A binder for this site had to cover a largely helical surface on which leucine, methionine and tyrosine side chains lay among glutamates, serines and glutamine. The chemical problem was to shield greasy groups from water without stranding their polar neighbours. The target was an ABM domain-containing protein from Alphaproteobacteria, and the binder was a nanobody.

Target sequence: MYFCLSKVEFESKKSMEVLSSYSDTLAKEKGDELGILMRYRVDISENTGIVVFIYENKKDFEKHYNESIKESIDMLKTQGHWIQLNHGDIKSFTVNNNKIKLDFIDQ

Starting nanobody: EVQLVESGGGLVQAGGSLRLSCVASGINLVLLAIAWYRQPPGNERDWVATIAFKFPKYADSVKGRFTVSRDNAKNTLYLQMNSLEPEDTATYYCWDEIKDIWGQGTLVTVSS

Here is the predicted structure of the unmutated complex.
């Protein structure tokens, strides 16, 4: 499995609200086409958020990066947002609880 | 100051095509989340389509007939309208959702 983390410092609270909403909708509607196995988003402040993507393999990440993420990063930077991308192979993965629900995926 | 100007409206027969343009003016402008709305005569504005980054979404009433696209080098959003119907008659507006800026609109009239 392959991991990608995107941290974004948005130029404004409004831009964070609007762009995150569209990003959430895209993952719900097109996540399978983009090769995304799992995604979650964390708001750490009014203008800063983190999105985590998990893929089956690095090739699925590279497809998603080249088809979408790269251009989105460039557009964000042009508008004064700060963004950092980190990615790598998942070497360890543990689930200790079976209470994980699909509600986030279906919303 | 940012301004949006629509153009490309006009009179067209049912089944015809039109391409609308929305040109943004301002310093260092990139259209991150921008939409087309339309206002039929005597009615409220209805959502038509949105593009956020490169990902379009469409209202059910126009899906398959209308295509939104953008040219970032020209700060321009396009709405290609095909298979036009009399019900598509409206003033079409573009809207920058983040900046909350509306254009002045362009009239599209589809005759039967």
């Amino acid at each position: 499995m392959y991991f990608c983390l995107s941290k974004v410092e948005f130029e404004s609270k409004k831009s964070m609200e609007v762009l995150s909403s569209y990003s959430d909708t895209l993952a719900k509607e097109k996540g399978d086409e983009l090769g995304i196995l799992m995604r979650y988003r964390v708001d750490i402040s009014e203008n800063t958020g983190i999105v985590v993507f998990i893929y089956e393999n690095k090739k699925d990440f590279e497809k998603h990066y080249n088809e979408s993420i790269k251009e989105s990063i460039d557009m964000l930077k042009t508008q004064g947002h700060w963004i950092q991308l980190n990615h790598g192979d998942i070497k360890s993965f543990t689930v200790n609880n079976n209470k994980i629900k699909l509600d986030f995926i279906d919303q | 100051e940012v301004q949006l100007v629509e153009s490309g409206g006009g009179l067209v027969q049912a089944g015809g095509s039109l391409r609308l343009s929305c040109v943004a003016s301002g310093i260092n402008l990139v259209l991150l989340a921008i939409a087309w709305y339309r206002q039929p005569p005597g009615n409220e504005r209805d959502w038509v389509a949105t593009i956020a980054f490169k990902f379009p979404k469409y209202a059910d009433s126009v899906k398959g007939r209308f295509t939104v696209s953008r040219d970032n080098a020209k700060n321009t959003l396009y709405l290609q309208m095909n298979s036009l119907e009399p019900e598509d008659t409206a003033t079409y507006y573009c809207w920058d959702e983040i900046k909350d800026i509306w254009g002045q609109g362009t009239l599209v009239t589809v005759s039967s």

All structures were computed, and every effect reported here rested on a model's assessment of the interface, with nothing measured. Numbering ran sequentially along each chain and followed no antibody scheme. Each candidate was made by mutating the reference, meaning the best binder up to that point.

The first candidate changed leucine 32 to valine, alanine 33 to asparagine, glutamate 97 to glutamine and lysine 99 to arginine. In CDR1, Leu32 had rested on target Leu19, Met75 and Gln79, and Ala33 on Tyr22. In CDR3, Glu97 had touched target Val18 and hydrogen-bonded to Tyr22, while Lys99 grazed Gln79. Binding dropped sharply, per the model. No reliable pose emerged, and no single mutation could be blamed.

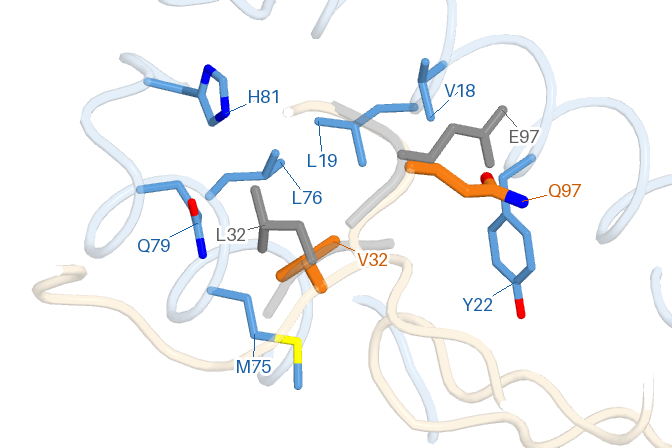
Leucine 32 to valine and glutamate 97 to glutamine near target Leu19, Tyr22 and Met75, with old side chains gray, new ones orange and target residues blue. Dashes in these pictures mark polar contacts in a single prediction; the description keeps to bonds found in a majority of the models.

Next came valine 30 to phenylalanine, alanine 33 to phenylalanine and glutamate 97 to aspartate. Val30 had lain against target Met75, Thr78 and Gln79, and the other two had met Tyr22. According to the prediction, this candidate bound far worse than the reference. It could not be placed confidently, so crowding by the new rings remained a guess.

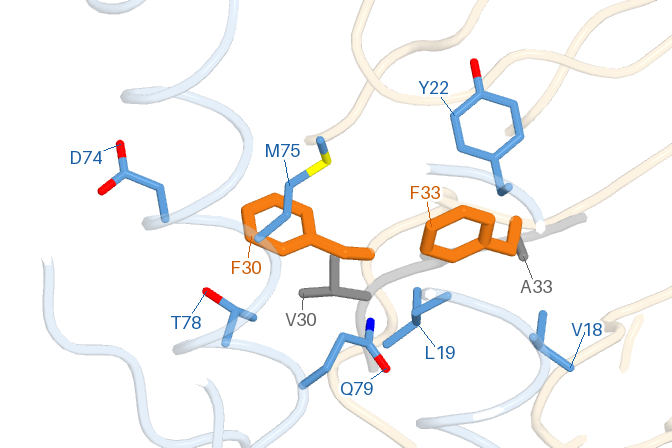
Valine 30 and alanine 33, each to phenylalanine, near target Tyr22, Met75 and Gln79.

Leucine 32 to asparagine was combined with two CDR2 mutations, phenylalanine 53 to glutamate and phenylalanine 55 to lysine. Phe53 had shared target Leu19 and Met75 with binder Leu32 and also reached target Ser72 and Leu76; Phe55 had covered target Leu26 and Ser68. Following these mutations, the binder was expected to hold much less tightly. Its position became uncertain, plausibly because polar and charged groups are costly to bury against hydrocarbon.

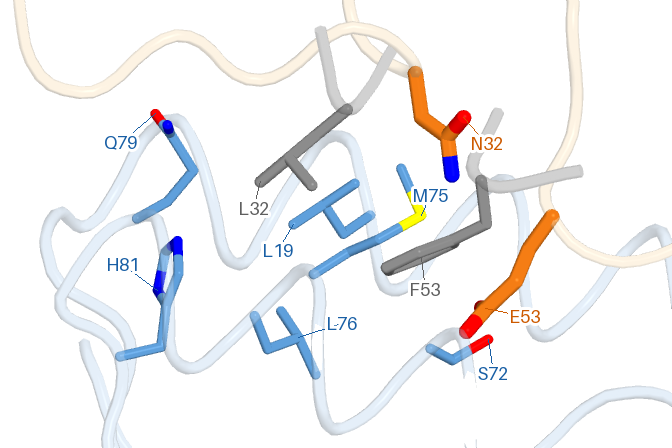
Leucine 32 to asparagine and phenylalanine 53 to glutamate, laid onto the earlier pose beside target Leu19, Met75 and Leu76.

Proline 56 to isoleucine altered a CDR2 residue with no lasting target contact. When it went into the binder, predicted affinity rose, and this candidate became the reference. Ile56 made no lasting contact either, but binder Phe55 now leaned on target Tyr22 and Thr25, and binder Lys54 shifted its packing from target Glu71 to Ser68. Removing proline's backbone restraint may have let the loop settle differently.

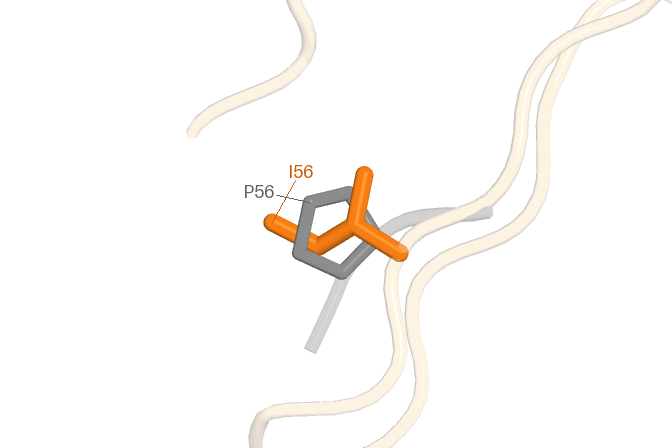
Proline 56 to isoleucine, with no target residue near enough to draw.

Another candidate carried asparagine 28 to aspartate, leucine 32 to histidine, threonine 50 to isoleucine and glutamate 97 to leucine. Asn28 had brushed target Thr78 and Gln79, Leu32 had covered Leu19, Met75 and Gln79, and binder Thr50 and Glu97 had met target Tyr22. The model marked it as a much poorer binder and found no dependable pose. Losing the greasy leucine or the glutamate's hydrogen bond could have contributed.

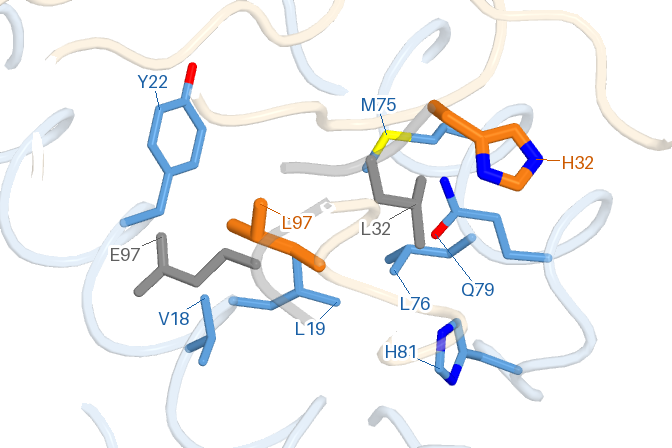
Leucine 32 to histidine and glutamate 97 to leucine near target Val18, Leu19, Tyr22 and Met75.

Leucine 31 to threonine, lysine 54 to glutamine and phenylalanine 55 to tyrosine were tried together. Leu31 had skimmed target Met75, Lys54 had formed a salt bridge with target Glu71 and a hydrogen bond to the Glu67 backbone, and Phe55 had covered target Tyr22, Thr25 and Leu26. Modelled binding held about steady, and the reference stayed. Gln54 hydrogen-bonded to target Ser68, Glu71 and Ser72, perhaps offsetting the lost charge pair, while Tyr55 kept the ring's contacts.

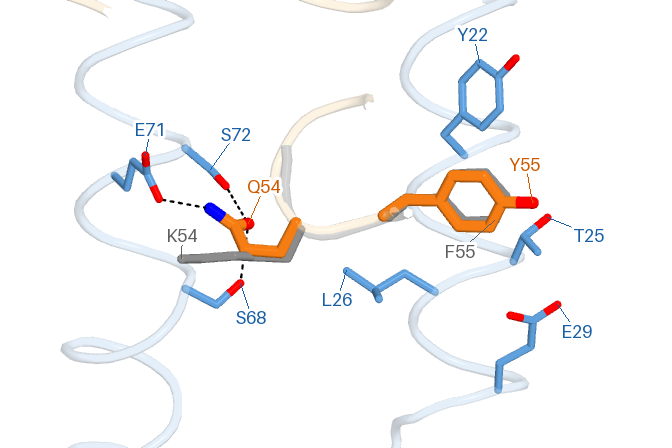
Lysine 54 to glutamine and phenylalanine 55 to tyrosine near target Tyr22, Leu26, Ser68 and Glu71.

Phenylalanine 55 to arginine, made alone, replaced the ring lying on target Tyr22, Thr25 and Leu26. The prediction had this candidate binding far worse than the reference. Arg55 gained a salt bridge with target Glu29 but left Tyr22, and binder Phe53 came off target Met75. A charge pair apparently could not make up for aromatic packing here.

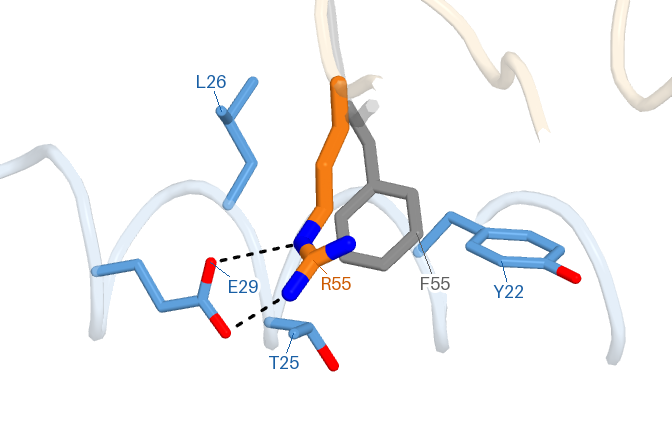
Phenylalanine 55 to arginine near target Tyr22, Thr25, Leu26 and Glu29.

Leucine 29 to phenylalanine came with alanine 33 to proline and glutamate 97 to aspartate. Leu29 had only grazed target Gln79, and Ala33 had lightly touched target Val18, Leu19 and Tyr22, the hydrogen-bond partner of binder Glu97. After these mutations, computed binding was much weaker. Pro33 packed more closely and Asp97 kept the hydrogen bond, but CDR1 contacts shifted: binder Leu31 gained packing while Val30 and Leu32 lost some. Proline may have distorted the loop, though it was not tested alone.

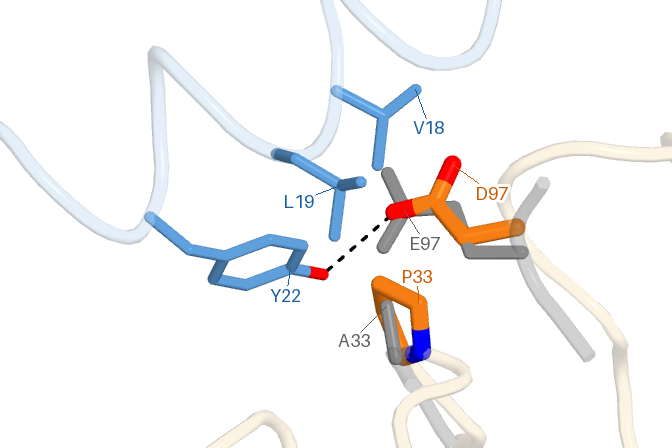
Glutamate 97 to aspartate and alanine 33 to proline near target Val18, Leu19 and Tyr22.

Leucine 29 to phenylalanine was then made by itself, at the fringe near target Gln79. With it in the binder, predicted affinity was about unchanged, and the reference was kept. Phe29 touched Gln79 just as faintly. This suggested that the preceding loss had come from position 33, position 97 or the combination.

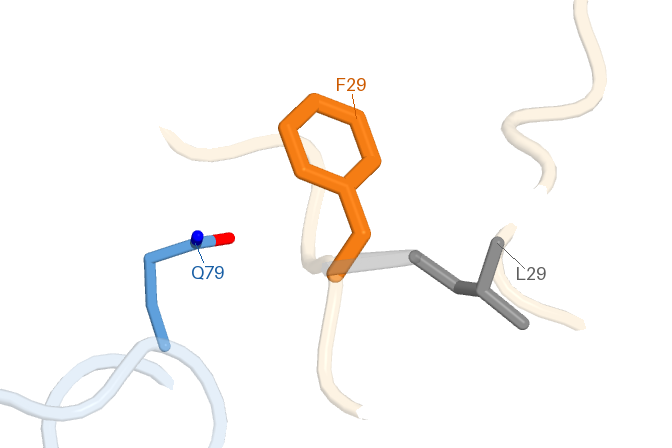
Leucine 29 to phenylalanine beside target Gln79.

A CDR1 candidate changed leucine 29 to glutamine, valine 30 to leucine and leucine 31 to threonine. Val30 had sat against target Met75, Thr78 and Gln79, while both leucines scarcely reached the target. The model rated it a better binder, making it the reference. Gln29 and the Leu30 backbone hydrogen-bonded to target Gln79, and binder Leu32 gained target Leu76, although framework contacts with target Glu71 and Met75 lapsed. Better pairing of the Gln79 amide was a plausible reason, with no one mutation singled out.

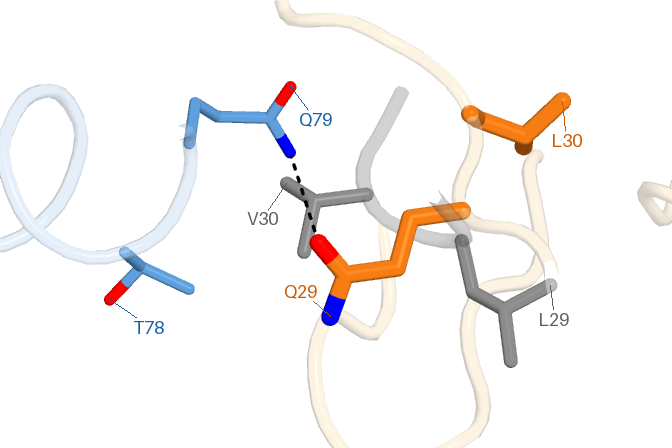
Valine 30 to leucine and leucine 29 to glutamine near target Thr78 and Gln79, with the old binder laid onto the new pose.

Lysine 54 to glutamine was tried alone, where the lysine had touched target Ser68 and formed a salt bridge with Glu71. Binding stayed roughly level, per the model, and the mutation was not kept. Gln54 made only glancing contacts, so the salt bridge seemed to be worth little, as is common for charge pairs near water.

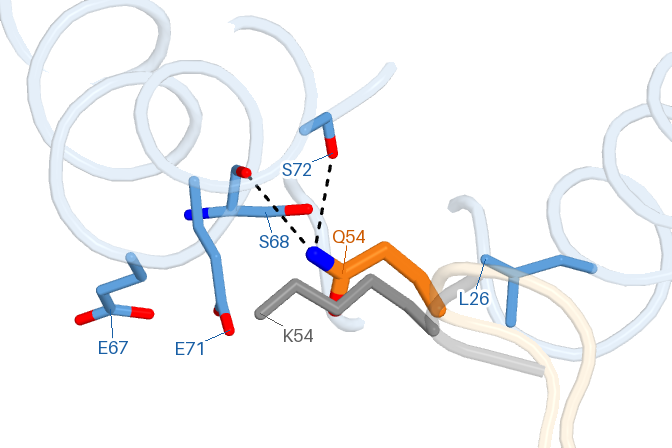
Lysine 54 to glutamine near target Ser68, Glu71 and Ser72.

A CDR2 candidate combined threonine 50 to isoleucine, phenylalanine 53 to leucine, lysine 54 to glutamine and phenylalanine 55 to tyrosine. The old residues had rested, in order, on target Tyr22; Leu76; Ser68 and Glu71; and Tyr22, Thr25 and Leu26. According to the prediction, it bound better than the reference, which it replaced.

Ile50 stayed on target Tyr22, and Leu53 fitted against target Ser72, Met75 and Leu76. Gln54 hydrogen-bonded to target Glu71 and Ser72, while Tyr55 kept its ring packing and added a hydrogen bond to target Glu29. The mutations at 54 and 55 had appeared in neutral candidates, which hinted at better hydrophobic fit at 50 or 53, but a joint effect was equally possible.

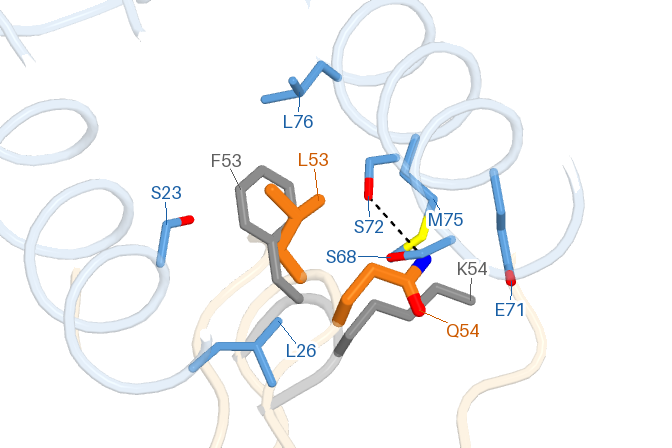
Phenylalanine 53 to leucine and lysine 54 to glutamine near target Glu71, Ser72, Met75 and Leu76.

Alanine 52 to isoleucine enlarged a CDR2 side chain that sat against target Tyr22. Following this mutation, the binder was predicted to bind less tightly. Ile52 still touched Tyr22, but binder Glu97 lost its hydrogen bond to that residue, and binder Leu53 and Tyr55 each lost some packing. The branched side chain probably needed more room than the site offered.

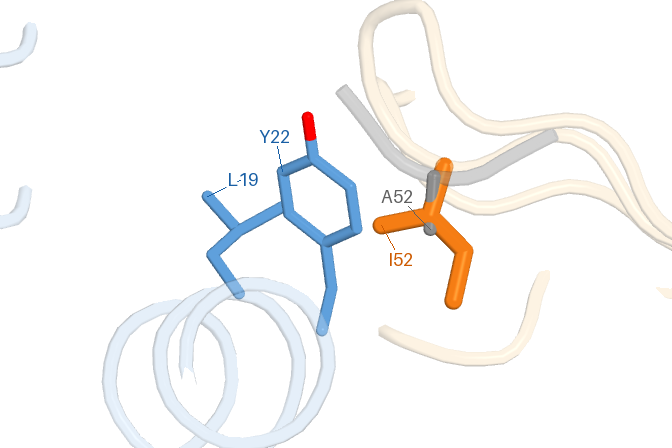
Alanine 52 to isoleucine near target Leu19 and Tyr22.

The next candidate carried leucine 30 to serine, alanine 33 to methionine, leucine 53 to phenylalanine and glutamine 54 to tyrosine. Leu30 had bonded through its backbone to target Gln79, Ala33 had skimmed target Val18 and Leu19, and Leu53 and Gln54 had lined the target stretch from Ser68 to Leu76. When these went in, modelled affinity fell steeply. Met33 pressed on target Val18, Leu19 and Tyr22, while binder Leu32 lost target Leu19 and Leu76, and Tyr54 lacked the glutamine's hydrogen bonds. Added bulk may have displaced Leu32.

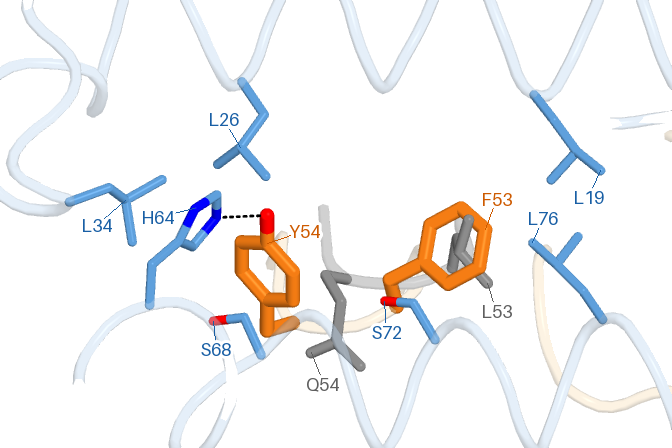
Glutamine 54 to tyrosine and leucine 53 to phenylalanine near target Leu19, Ser68, Ser72 and Leu76.

Leucine 30 to glutamate was grouped with alanine 52 to glutamine and glutamate 97 to glycine. Leu30 had been bonded to target Gln79, and Ala52 and Glu97 had both met target Tyr22. The computed verdict was much worse binding, with no trustworthy pose. Crowding Tyr22 while removing its hydrogen-bond partner was one possible explanation.

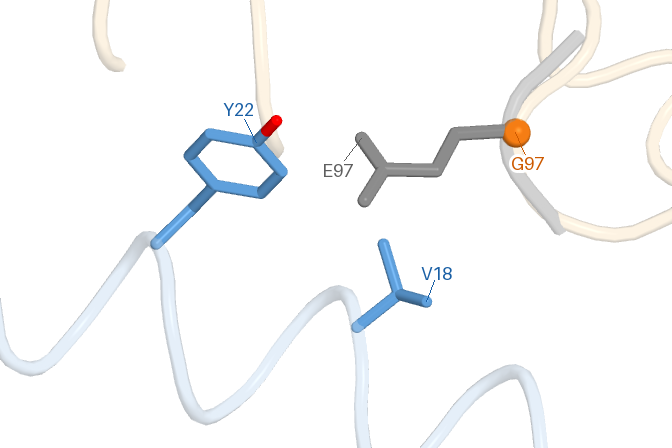
Glutamate 97 to glycine, laid onto the earlier pose beside target Val18 and Tyr22.

Threonine 31 to isoleucine, leucine 32 to tryptophan and alanine 52 to aspartate were tried next. Thr31 had grazed target Gln79, Leu32 had nestled among target Leu19, Met75, Leu76 and Gln79, and Ala52 had faced target Tyr22. Binding dropped heavily in the model, which could not settle on a pose. Either the large indole or a buried carboxylate might have been hard to accommodate.

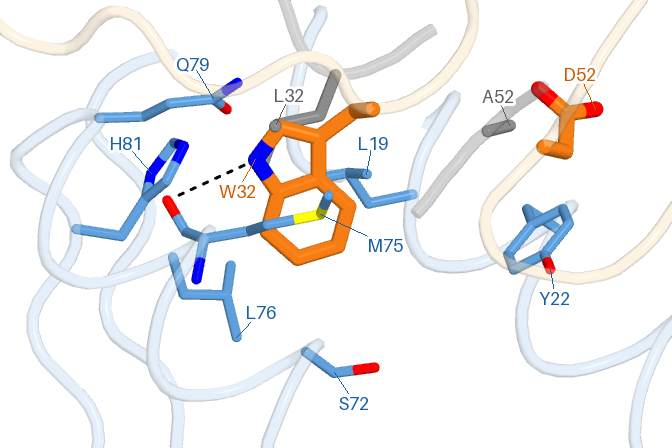
Leucine 32 to tryptophan and alanine 52 to aspartate near target Leu19, Tyr22, Met75 and Leu76.

Leucine 32 to tyrosine changed only the residue among target Leu19, Met75, Leu76 and Gln79. By the prediction, this candidate bound worse than the reference. Tyr32 hydrogen-bonded to target Thr78 and the Met75 backbone but gave up Leu19 and Leu76. Close packing on those leucines seemed to matter more than the new polar bonds.

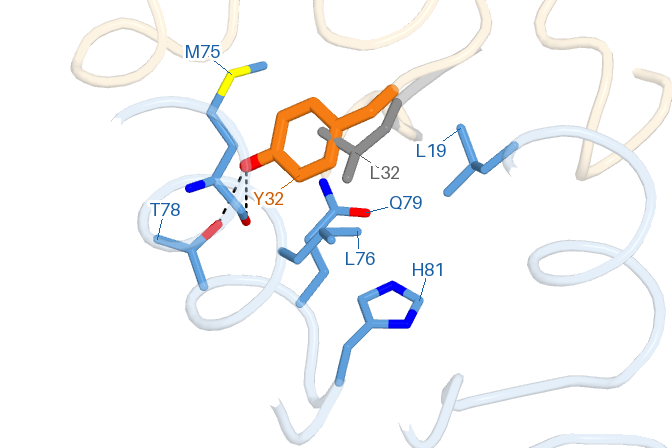
Leucine 32 to tyrosine near target Leu19, Met75, Leu76 and Thr78.

A further candidate changed leucine 30 to arginine, leucine 32 to methionine, alanine 33 to serine and isoleucine 98 to leucine. Leu30 and Leu32 had met the target around Gln79, Ala33 had brushed target Val18 and Leu19, and Ile98 in CDR3 had covered those two and Ser15. Following these mutations, expected binding was far weaker. Yet Met32 kept the leucine's partners, Arg30 added a hydrogen bond to target Thr78, and Leu98 also reached target Lys14. The contacts did not explain the loss.

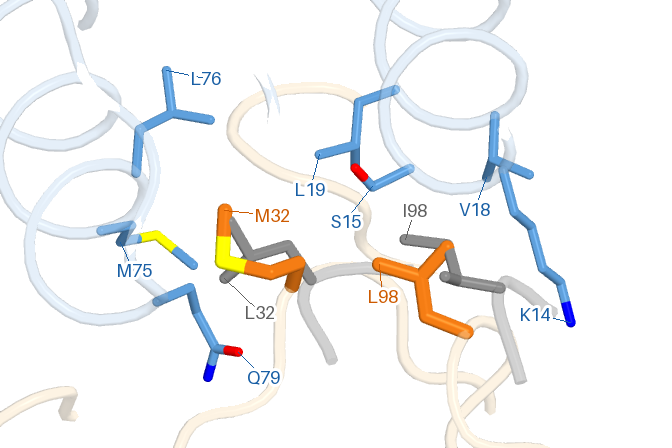
Leucine 32 to methionine and isoleucine 98 to leucine near target Lys14, Val18, Leu19 and Met75.

The best design overall carried proline 56 to isoleucine, the CDR1 set of Gln29, Leu30 and Thr31, and the CDR2 set of Ile50, Leu53, Gln54 and Tyr55. It was predicted to bind far better than the starting nanobody, with a confidently modelled interface.

Final nanobody: EVQLVESGGGLVQAGGSLRLSCVASGINQLTLAIAWYRQPPGNERDWVAIIALQYIKYADSVKGRFTVSRDNAKNTLYLQMNSLEPEDTATYYCWDEIKDIWGQGTLVTVSS

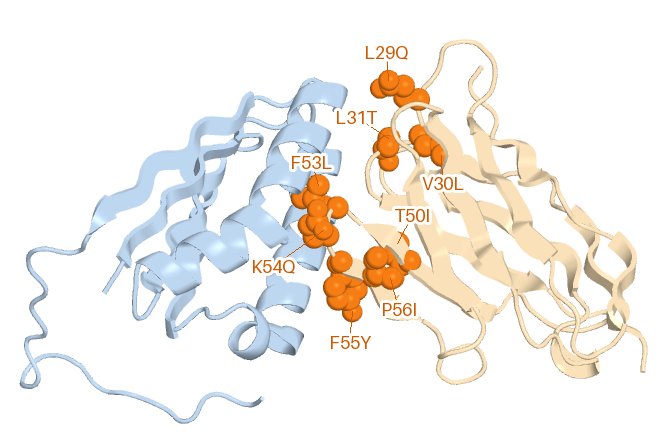
The whole final complex, with the target pale blue, the binder pale orange and side chains that differ from the start as orange spheres.

The predictions favored a binder built around medium-sized aliphatic side chains: Leu32 and Leu53 on the target patch around Met75 and Leu76, and Ile98 on target Val18 and Leu19. Target Tyr22 was best served by binder Ile50, a small Ala52, a hydrogen bond from Glu97 and an aromatic ring at 55, though positions 50, 53, 97 and 98 were never mutated alone. The favored design also offered target Gln79 hydrogen bonds from CDR1 and had isoleucine in place of proline at 56, while position 54 accepted either lysine or glutamine.

The predictions disfavored extra bulk at binder position 52, tyrosine at 32 and arginine at 55. Every candidate that replaced Leu32, Ala33 or Glu97 fared worse in the model, mostly alongside other mutations. New hydrogen bonds and salt bridges appeared to be a poor trade wherever they cost the central hydrophobic packing.